Designing a nanobody against a CUB domain of Drosophila cubilin

The target is a CUB domain from the cubilin homolog of Drosophila melanogaster, and the starting design is a nanobody (VHH) that rests on it with all three CDR loops and part of its framework.

Target sequence: CGGIISRTSMVESPVQHTDNTLPPGSDCYWNLTAPAGYKFNIKFLFIDFEANSNCAYDGVEVFSGPIPDERYRWGRFCGRINEDLPLISIPQERGIIHSFSDDRDPSRGFRALVRVM

Starting design: QVQLQESGGGLVQAGGSLRLSCAASGSTSRIDSMGWYRQAPGKEREQVAGIASGGGTAYADSVKGRFTISRDNDTVYLQMNSLKPEDTAVYYCAALLTYSGSDISYFRYWGQGTQVTVSS

Predicted starting complex, target first:
């Protein structure tokens, strides 16, 4: 799961075909990579992970820059968000979307439109 | 809940400087990042600078080298140097919070905005 995102595209959780839920122990990284002068907007279309304090075990998070380091964490989300969904700006040409879940999570994960601008 | 109070806008000549401040209060320990956005008339709002709670910063190319974002406790500053007429806009502070769906009603909070006008 994961990959390199270098053009405007849909990014979404890989889900099990049988019930459209996250597979056990998901841990996926999308590297947002564009030439100098470009930036990203990430518009989440839904977020559906098991809710927990601080989103420690399940969620999706966004980093600005090429390293998934807490120093650069722009936002972190879990629970079920169907309204007022996040729009995350990354004002530079490198970013990371990271999704994670524990051994069993019957949730749908996420879907986001990543715009390269 | 988080409240954001901006200050420091105004009128300045091209080549001048301004320093914007944004004081955050409330549940500030849940803030993942804060940033400055701007919106000129007839334009879309754009992020010009951001700072993560861990200290990492990022800048739009249009302001890189001229603007500096910094943080002191729950106050975030935007030092704007070498201002150009193109920098004229309403500047907004924003904060993004970790959202768990059960503890926080909103994941993003905005300030009221402060006008920056750069005359030539």
């Amino acid at each position: 799961c994961g990959g390199i995102i270098s053009r405007t595209s849909m990014v979404e959780s890989p889900v099990q075909h049988t019930d459209n839920t996250l597979p056990p122990g998901s841990d996926c990284y999308w590297n947002l990579t564009a030439p100098a002068g470009y930036k990203f907007n990430i518009k989440f279309l839904f977020i559906d992970f098991e809710a927990n304090s601080n989103c420690a075990y399940d969620g999706v998070e966004v980093f600005s820059g090429p390293i998934p380091d807490e120093r650069y964490r722009w936002g972190r989300f879990c629970g079920r968000i169907n309204e007022d969904l996040p729009l995350i700006s990354i004002p530079q040409e490198r970013g990371i979307i990271h999704s994670f879940s524990d051994d069993r999570d019957p949730s749908r994960g996420f879907r986001a439109l990543v715009r390269v601008m | 809940q988080v409240q954001l109070q901006e200050s420091g806008g105004g009128l300045v000549q091209a080549g001048g400087s301004l320093r914007l401040s944004c004081a955050a209060s409330g549940s500030t320990s849940r803030i993942d990042s804060m940033g400055w956005y701007r919106q000129a008339p007839g334009k879309e709002r754009e992020q010009v600078a951001g700072i993560a709670s861990g200290g990492g910063t990022a800048y739009a190319d249009s302001v890189k080298g001229r603007f500096t974002i910094s943080r002191d406790n729950d106050t975030v500053y935007l030092q704007m140097n070498s201002l150009k007429p193109e920098d004229t806009a309403v500047y907004y502070c924003a904060a993004l919070l970790t959202y768990s769906g059960s503890d926080i009603s909103y994941f993003r909070y905005w300030g009221q905005g402060t006008q920056v006008t750069v005359s030539s």

The structures are modeled, so read every effect on binding as a prediction, not a measurement. Numbering is sequential along each chain and follows no antibody scheme.

In CDR1, binder Asp32 forms a salt bridge with target Arg73. Binder Ser33, Ala52 and Ala58 gather around target Trp74. In CDR3, binder Leu96 lies against target Ile88, binder Tyr99 makes backbone hydrogen bonds with target Arg76 and Cys78, and binder Phe107 covers target Phe77 and its surroundings. From the framework, binder Glu46 pairs with target Lys39. Each round mutates the best design so far.

Round 1. Binder Asp32 goes to Gln and Gly50 to Ala. Besides its salt bridge, the aspartate touches target Gly75 and hydrogen-bonds to the Arg76 backbone; the glycine grazes target Trp74. The predicted consequence is greatly weakened binding. No reliable pose emerges. Losing the charge pair is a plausible cause, though the added methyl group may also contribute.

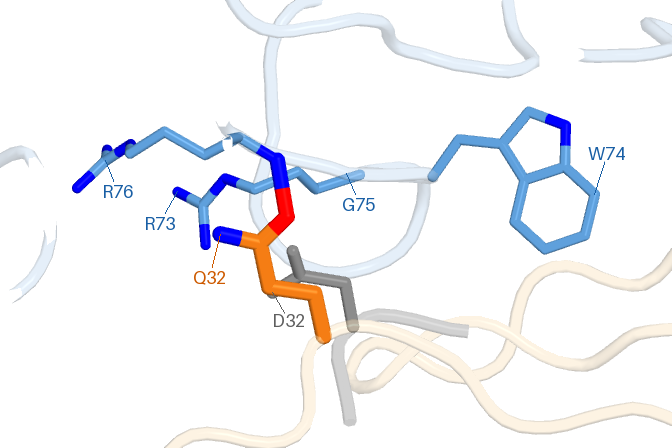
Binder Asp32 to Gln, with the old side chain in gray, the new one in orange, and target Arg73, Trp74, Gly75 and Arg76 in blue. Dashes in these pictures mark polar contacts in a single prediction; the description keeps to bonds found in a majority of the models.

Round 2. Binder Ala52, which rests on target Tyr72 and Trp74, goes to Gly, and binder Gly101, which brushes target Cys78 and Gly79, goes to Gln. There is reason to expect much weaker binding. The variant cannot be placed with confidence. Removing the methyl group may leave a gap beside the aromatic rings, but the two mutations are not separated.

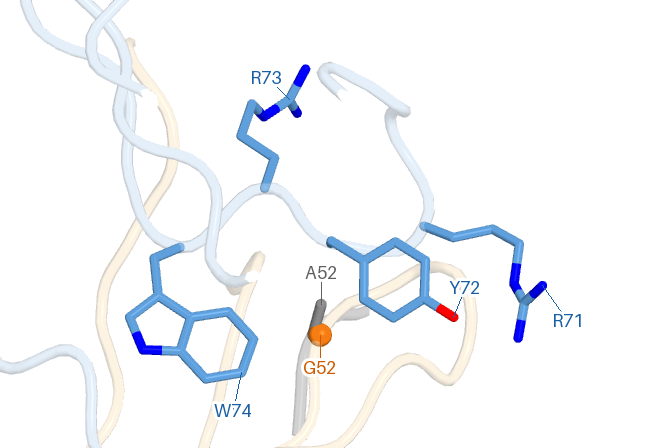
Binder Ala52 to Gly, overlaid on the earlier pose, near target Tyr72 and Trp74.

Round 3. Binder Ala52 and Gly55 both go to Tyr. The first sits against target Tyr72 and Trp74, and the second just reaches target Arg71. Against the best design so far, the computed outcome is a large loss. The pose is uncertain, perhaps because CDR2 lacks room for one or both rings.

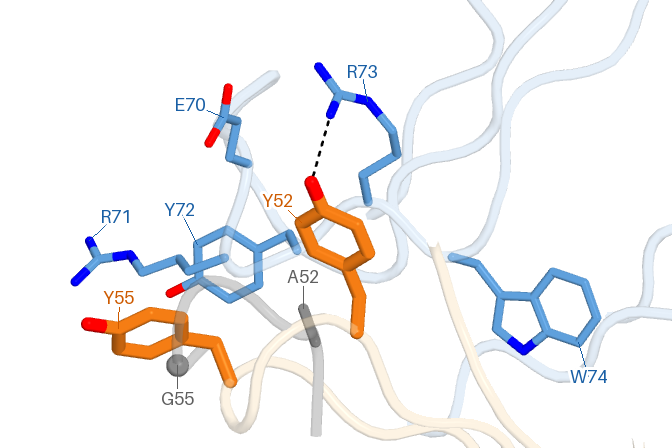
Binder Ala52 to Tyr and Gly55 to Tyr, beside target Glu70 through Trp74.

Round 4. Binder Leu97 and Thr98 both go to Glu. The leucine skims target Arg76 and Phe77, while the threonine lies against target Asn54, Cys55 and Arg76. This variant is predicted to bind far more loosely, and it has no dependable pose. Even near an arginine, two adjacent carboxylates may cost too much to strip of water.

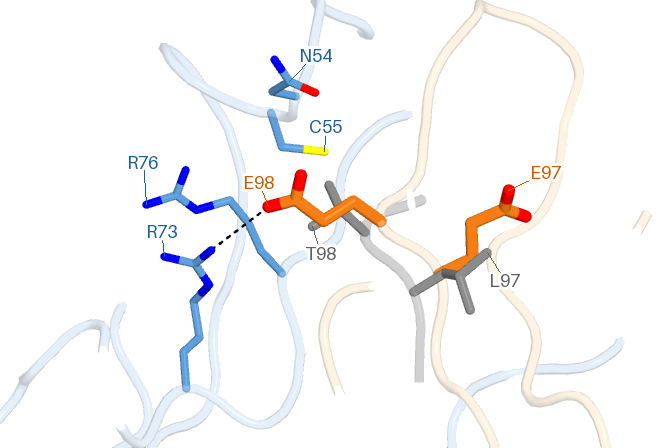
Binder Leu97 to Glu and Thr98 to Glu, with target Asn54, Cys55, Arg73 and Arg76.

Round 5. Binder Ile51, in faint contact with target Trp74, goes to Val, and binder Leu96, seated on target Ile88, goes to Phe. The modeled consequence is a steep drop in binding. No trustworthy pose results. A rigid ring may fit poorly where a branched chain sat, although the shorter side chain at 51 could matter too.

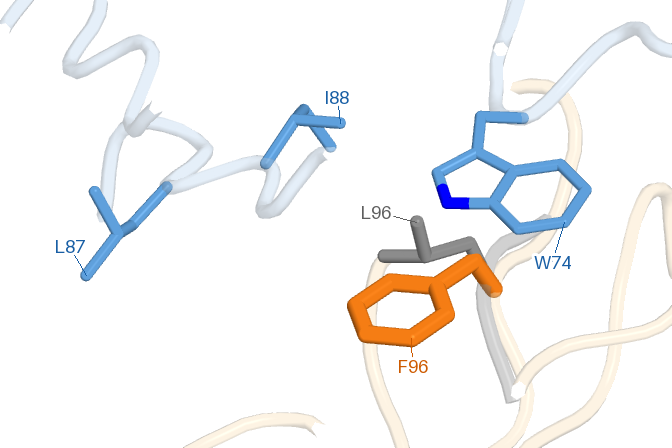
Binder Leu96 to Phe, with target Trp74, Leu87 and Ile88.

Round 6. Binder Gly54 goes to Phe and Ser100 to Pro. Both make only light contacts, the glycine with target Glu70 and Arg71, the serine around target Asn52, Cys55 and Cys78. We can expect these mutations to make binding much weaker. The complex is too uncertain to inspect, but replacing glycine and introducing proline both restrict the backbone, which may distort the loops.

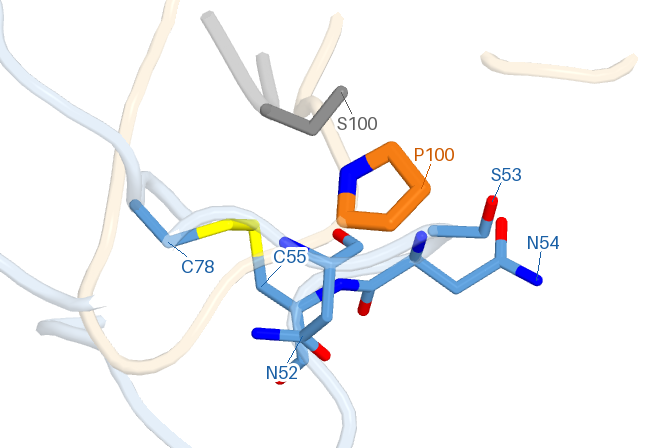
Binder Ser100 to Pro, overlaid on the earlier pose, near target Asn52, Cys55 and Cys78.

Round 7. Binder Ser33 goes to Asn and Ser105 to Gly. Ser33 touches target Trp74 and hydrogen-bonds to its backbone; Ser105 has no lasting partner on the target. The predicted outcome is a gain, and both mutations are carried forward. Asn33 keeps the packing but loses the hydrogen bond, and Gly105 makes no stable contact, so the contacts do not explain the improvement.

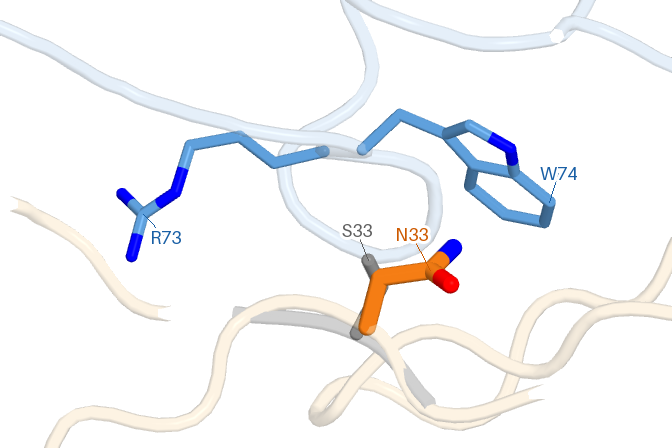
Binder Ser33 to Asn, beside target Arg73 and Trp74.

Round 8. Binder Asn33, lying against target Trp74, returns to Ser, and binder Arg108, hydrogen-bonded to the backbone of target Leu87, goes to Gln. The variant is predicted to bind more tightly and becomes the best design so far. Ser33 regains its hydrogen bond and Gln108 keeps the one to Leu87, while binder Tyr99 loses contact with target Phe77. Either the restored bond or the smaller, neutral residue at 108 could be responsible.

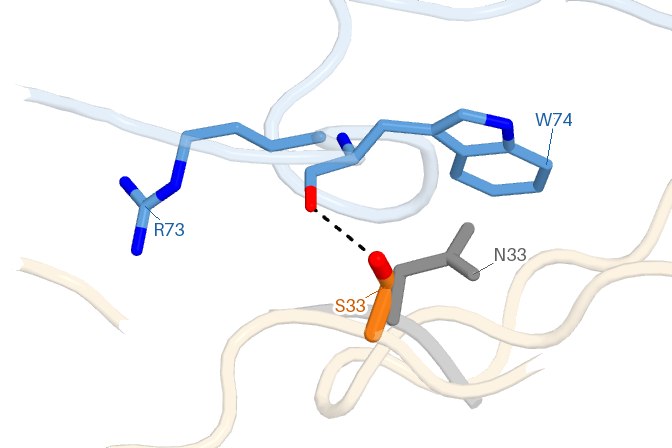
Binder Asn33 to Ser, beside target Arg73 and Trp74.

Round 9. Binder Tyr59, at the edge of target Pro91 and Gln92, goes to Trp, and binder Ser100, grazing target Ala51, Asn52, Cys55 and Cys78, goes to Thr. The expected consequence is weakened binding. Trp59 brushes only Pro91, and Thr100 adds a faint contact with target Asn54. The extra bulk seems to buy no firm packing.

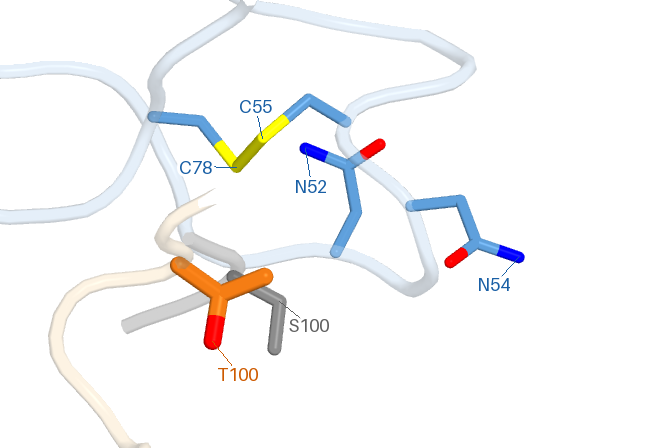
Binder Ser100 to Thr, with target Asn52, Asn54, Cys55 and Cys78.

Round 10. Binder Ser33, hydrogen-bonded to target Trp74, goes to Ile, and binder Gly101, skimming target Cys78 and Gly79, goes to Thr. There is reason to expect far weaker binding. Ile33 still touches Trp74 but has no hydroxyl for the bond, and Thr101 finds no regular partner. Binder Asp32 also leaves target Gly75, and binder Thr98 leaves target Asn54. Since round 7 improves without that hydrogen bond, branched bulk at either position is a likelier cause than its loss alone.

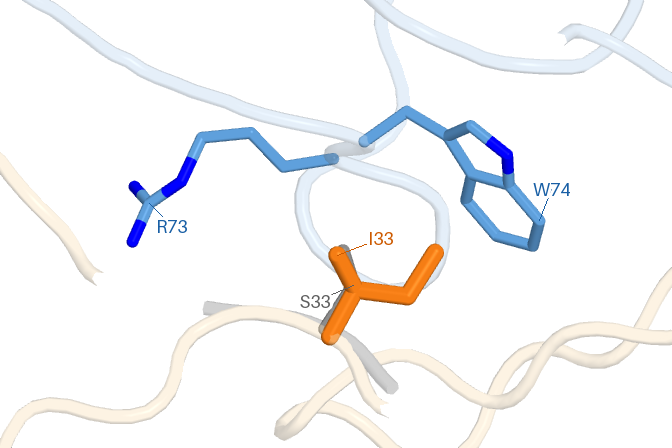
Binder Ser33 to Ile, beside target Arg73 and Trp74.

Round 11. Binder Gly101, still lightly touching target Cys78 and Gly79, goes to Met, and binder Tyr106, resting on target Asp84, goes to Pro. The computed outcome is a gain over the best design so far, and both mutations stay. Neither new residue holds a contact with the target. However, binder Thr98 trades contact with target Asn54 for a hydrogen bond to the target's Arg76 backbone. Binder Tyr99 settles against target Ala51 and Cys78, giving up Ile81 and its backbone bond with Cys78. The benefit may therefore come indirectly, through the shape of CDR3.

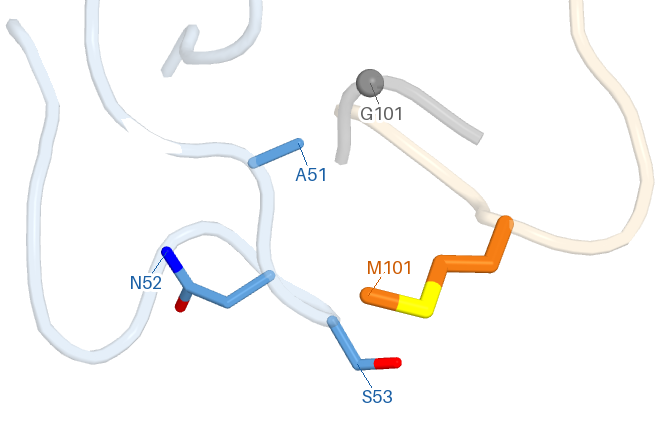
Binder Gly101 to Met, with the old binder overlaid on the new pose, near target Ala51, Asn52 and Ser53.

Round 12. Binder Asp32, the partner of target Arg73, goes to Asn, and binder Tyr99, now against target Ala51, Asn52 and Cys78, goes to Val. The variant is modeled as a much looser binder. Asn32 hydrogen-bonds to the backbone of target Arg73 and Trp74 but forms no salt bridge, Val99 meets target Phe77 instead, and binder Gln108 loses contact with target Pro86. The missing charge, the missing ring or both may account for this.

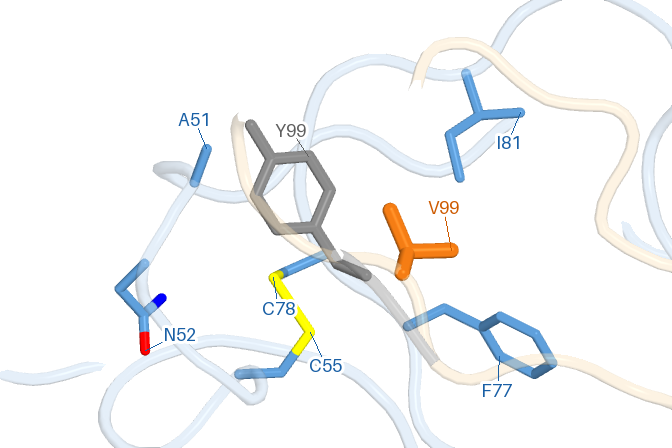
Binder Tyr99 to Val, with target Ala51, Asn52, Phe77 and Cys78.

Round 13. Binder Leu97, grazing target Arg76 and Phe77, goes to Asp, and binder Tyr99, covering target Ala51, Asn52 and Cys78, goes to Lys. The predicted consequence is sharply weakened binding. Both new residues make only glancing contacts. Binder Thr98 and Phe107 gain some packing, but binder Leu96 loses target Trp74. Charged side chains appear to be poor substitutes along this stretch, consistent with round 4.

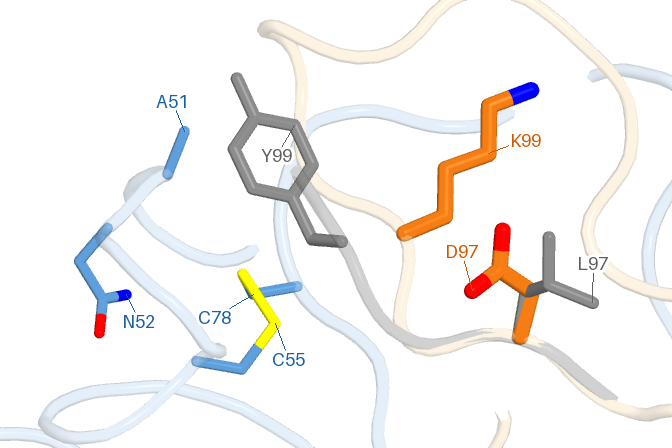
Binder Tyr99 to Lys and Leu97 to Asp, with target Ala51, Asn52, Cys55 and Cys78.

Round 14. Binder Ala58, nestled among target Trp74, Pro91 and Gln92, goes to Ile, and binder Leu97, just reaching target Arg76 and Phe77, goes to Val. We can expect much weaker binding. Ile58 keeps the same partners, and Val97 brushes only Phe77. Among other shifts, binder Ser53 gains hydrogen bonds to target Arg73, while binder Asp32 loses target Gly75 and binder Asp61 loses its bond to target Gly37. The larger residue at 58 may nudge the binder out of position.

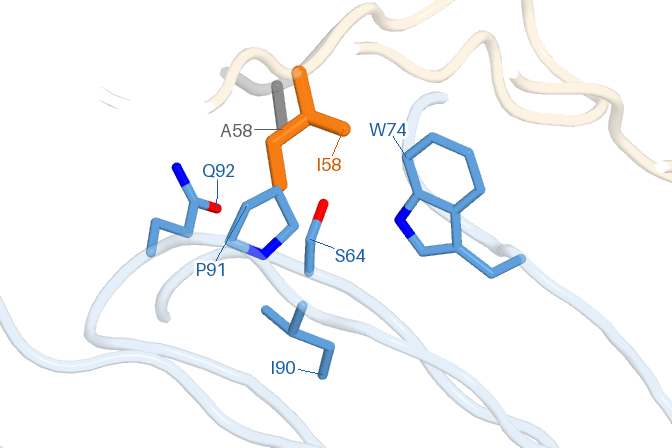
Binder Ala58 to Ile, with target Trp74, Pro91 and Gln92.

Round 15. Binder Ser33 goes to Glu and Ala58 to Asp; both original residues lie against target Trp74. The predicted binding outcome is a heavy loss. No credible pose is found. Crowding carboxylates against a largely nonpolar indole ring is probably unfavorable.

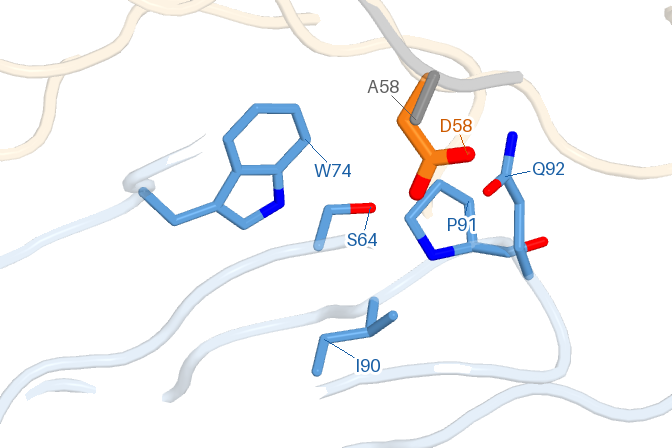
Binder Ala58 to Asp, overlaid on the earlier pose, near target Trp74, Pro91 and Gln92.

Round 16. Binder Ala52, on target Tyr72 and Trp74, goes to Pro, and binder Tyr99, on target Ala51, Asn52 and Cys78, goes to Trp. This binder is predicted to be far looser than the best design so far. Pro52 keeps only Tyr72, while Trp99 moves to target Asn54 and Cys55, hydrogen-bonding to the former. Binder Asp32 and Thr98 both lose their bonds to the target's Arg76 backbone, a cost the new contacts apparently do not repay.

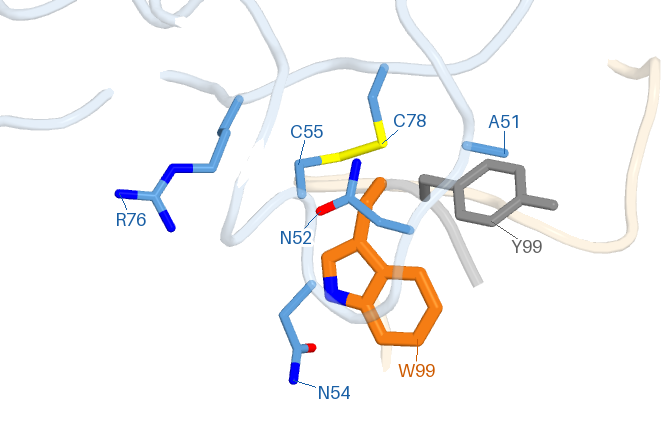
Binder Tyr99 to Trp, with target Ala51, Asn52, Asn54, Cys55 and Cys78.

Round 17. Binder Gly55 goes to Pro and Tyr59 to Phe. The glycine skims target Arg71, and the tyrosine skims target Pro91 and Gln92. The computed consequence is greatly reduced binding, with no reliable pose. Together with round 3, this suggests that CDR2 may need glycine at 55, though neither round tests it alone.

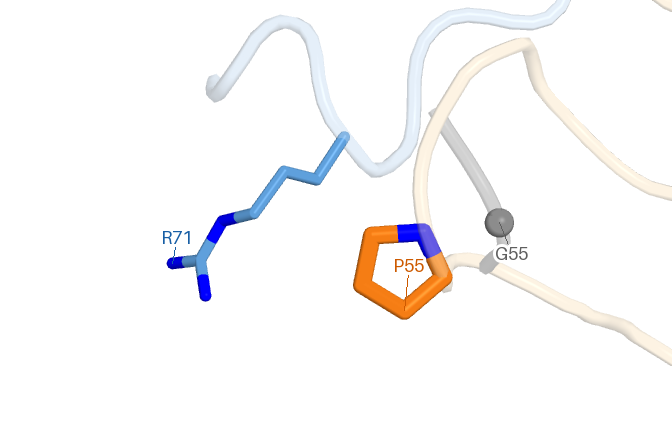
Binder Gly55 to Pro, beside target Arg71.

Round 18. Binder Met101, which has no stable target contact, returns to Gly, and binder Gln108, which touches target Pro86 and bonds to the Leu87 backbone, returns to Arg. There is reason to expect far weaker binding. Gly101 gains a backbone bond with target Cys78, and Arg108 keeps Leu87 but loses Pro86. Despite some new packing elsewhere, binder Tyr37 leaves target Ser89 and binder Glu44 loses its salt bridge with target Arg115. At least one of Met101 and Gln108 thus seems to matter, perhaps by influencing how the framework sits.

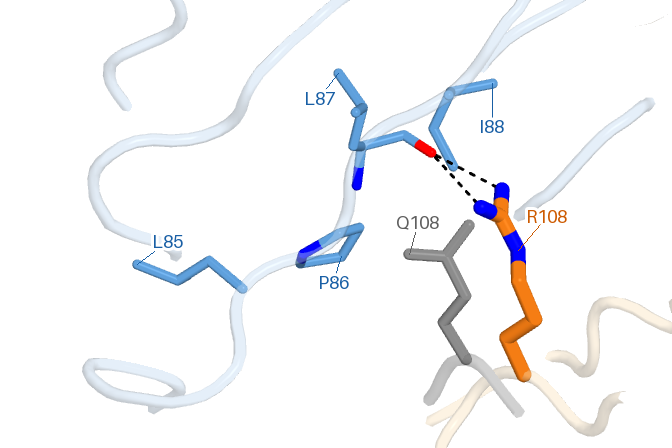
Binder Gln108 to Arg, with target Leu85, Pro86, Leu87 and Ile88.

The best design overall comes from round 11 and carries Gly101 to Met, Ser105 to Gly, Tyr106 to Pro and Arg108 to Gln. Its interface is modeled with confidence, and it is predicted to bind far better than the start.

Final design: QVQLQESGGGLVQAGGSLRLSCAASGSTSRIDSMGWYRQAPGKEREQVAGIASGGGTAYADSVKGRFTISRDNDTVYLQMNSLKPEDTAVYYCAALLTYSMSDIGPFQYWGQGTQVTVSS

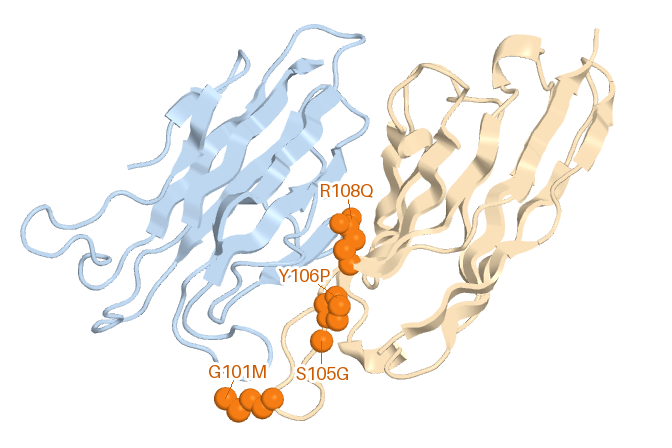
The final complex, with the target in pale blue, the binder in pale orange and the side chains that differ from the start as orange spheres.

What does this target want from a binder? Because the mutations come in pairs, preferences at single positions remain inferences. Around target Trp74, the predictions favor small, uncharged binder residues: Ser33, Ala52 and Ala58, with Asn also tolerated at 33. They favor an acidic residue at binder position 32 facing target Arg73, and the best model adds salt bridges from binder Glu44 and Glu46 to target Arg115 and Lys39.

In CDR3, the favored arrangement places aliphatic Leu96 on target Trp74 and Ile88, aromatic Tyr99 on target Ala51, Asn52 and Cys78, and Phe107 on target Phe77 and Ile81. Neutral, polar Thr98 and Gln108 hydrogen-bond to the target backbone. Binder positions 101, 105 and 106 offer room for change even though they end up with no lasting contact.

The predictions argue against bulk or charge beside target Trp74, removing the charge of binder Asp32, charges at binder positions 97 to 99, and replacing the glycines at 54 and 55. They favor preserving the close fit of CDR1 and CDR2 while adjusting the latter half of CDR3.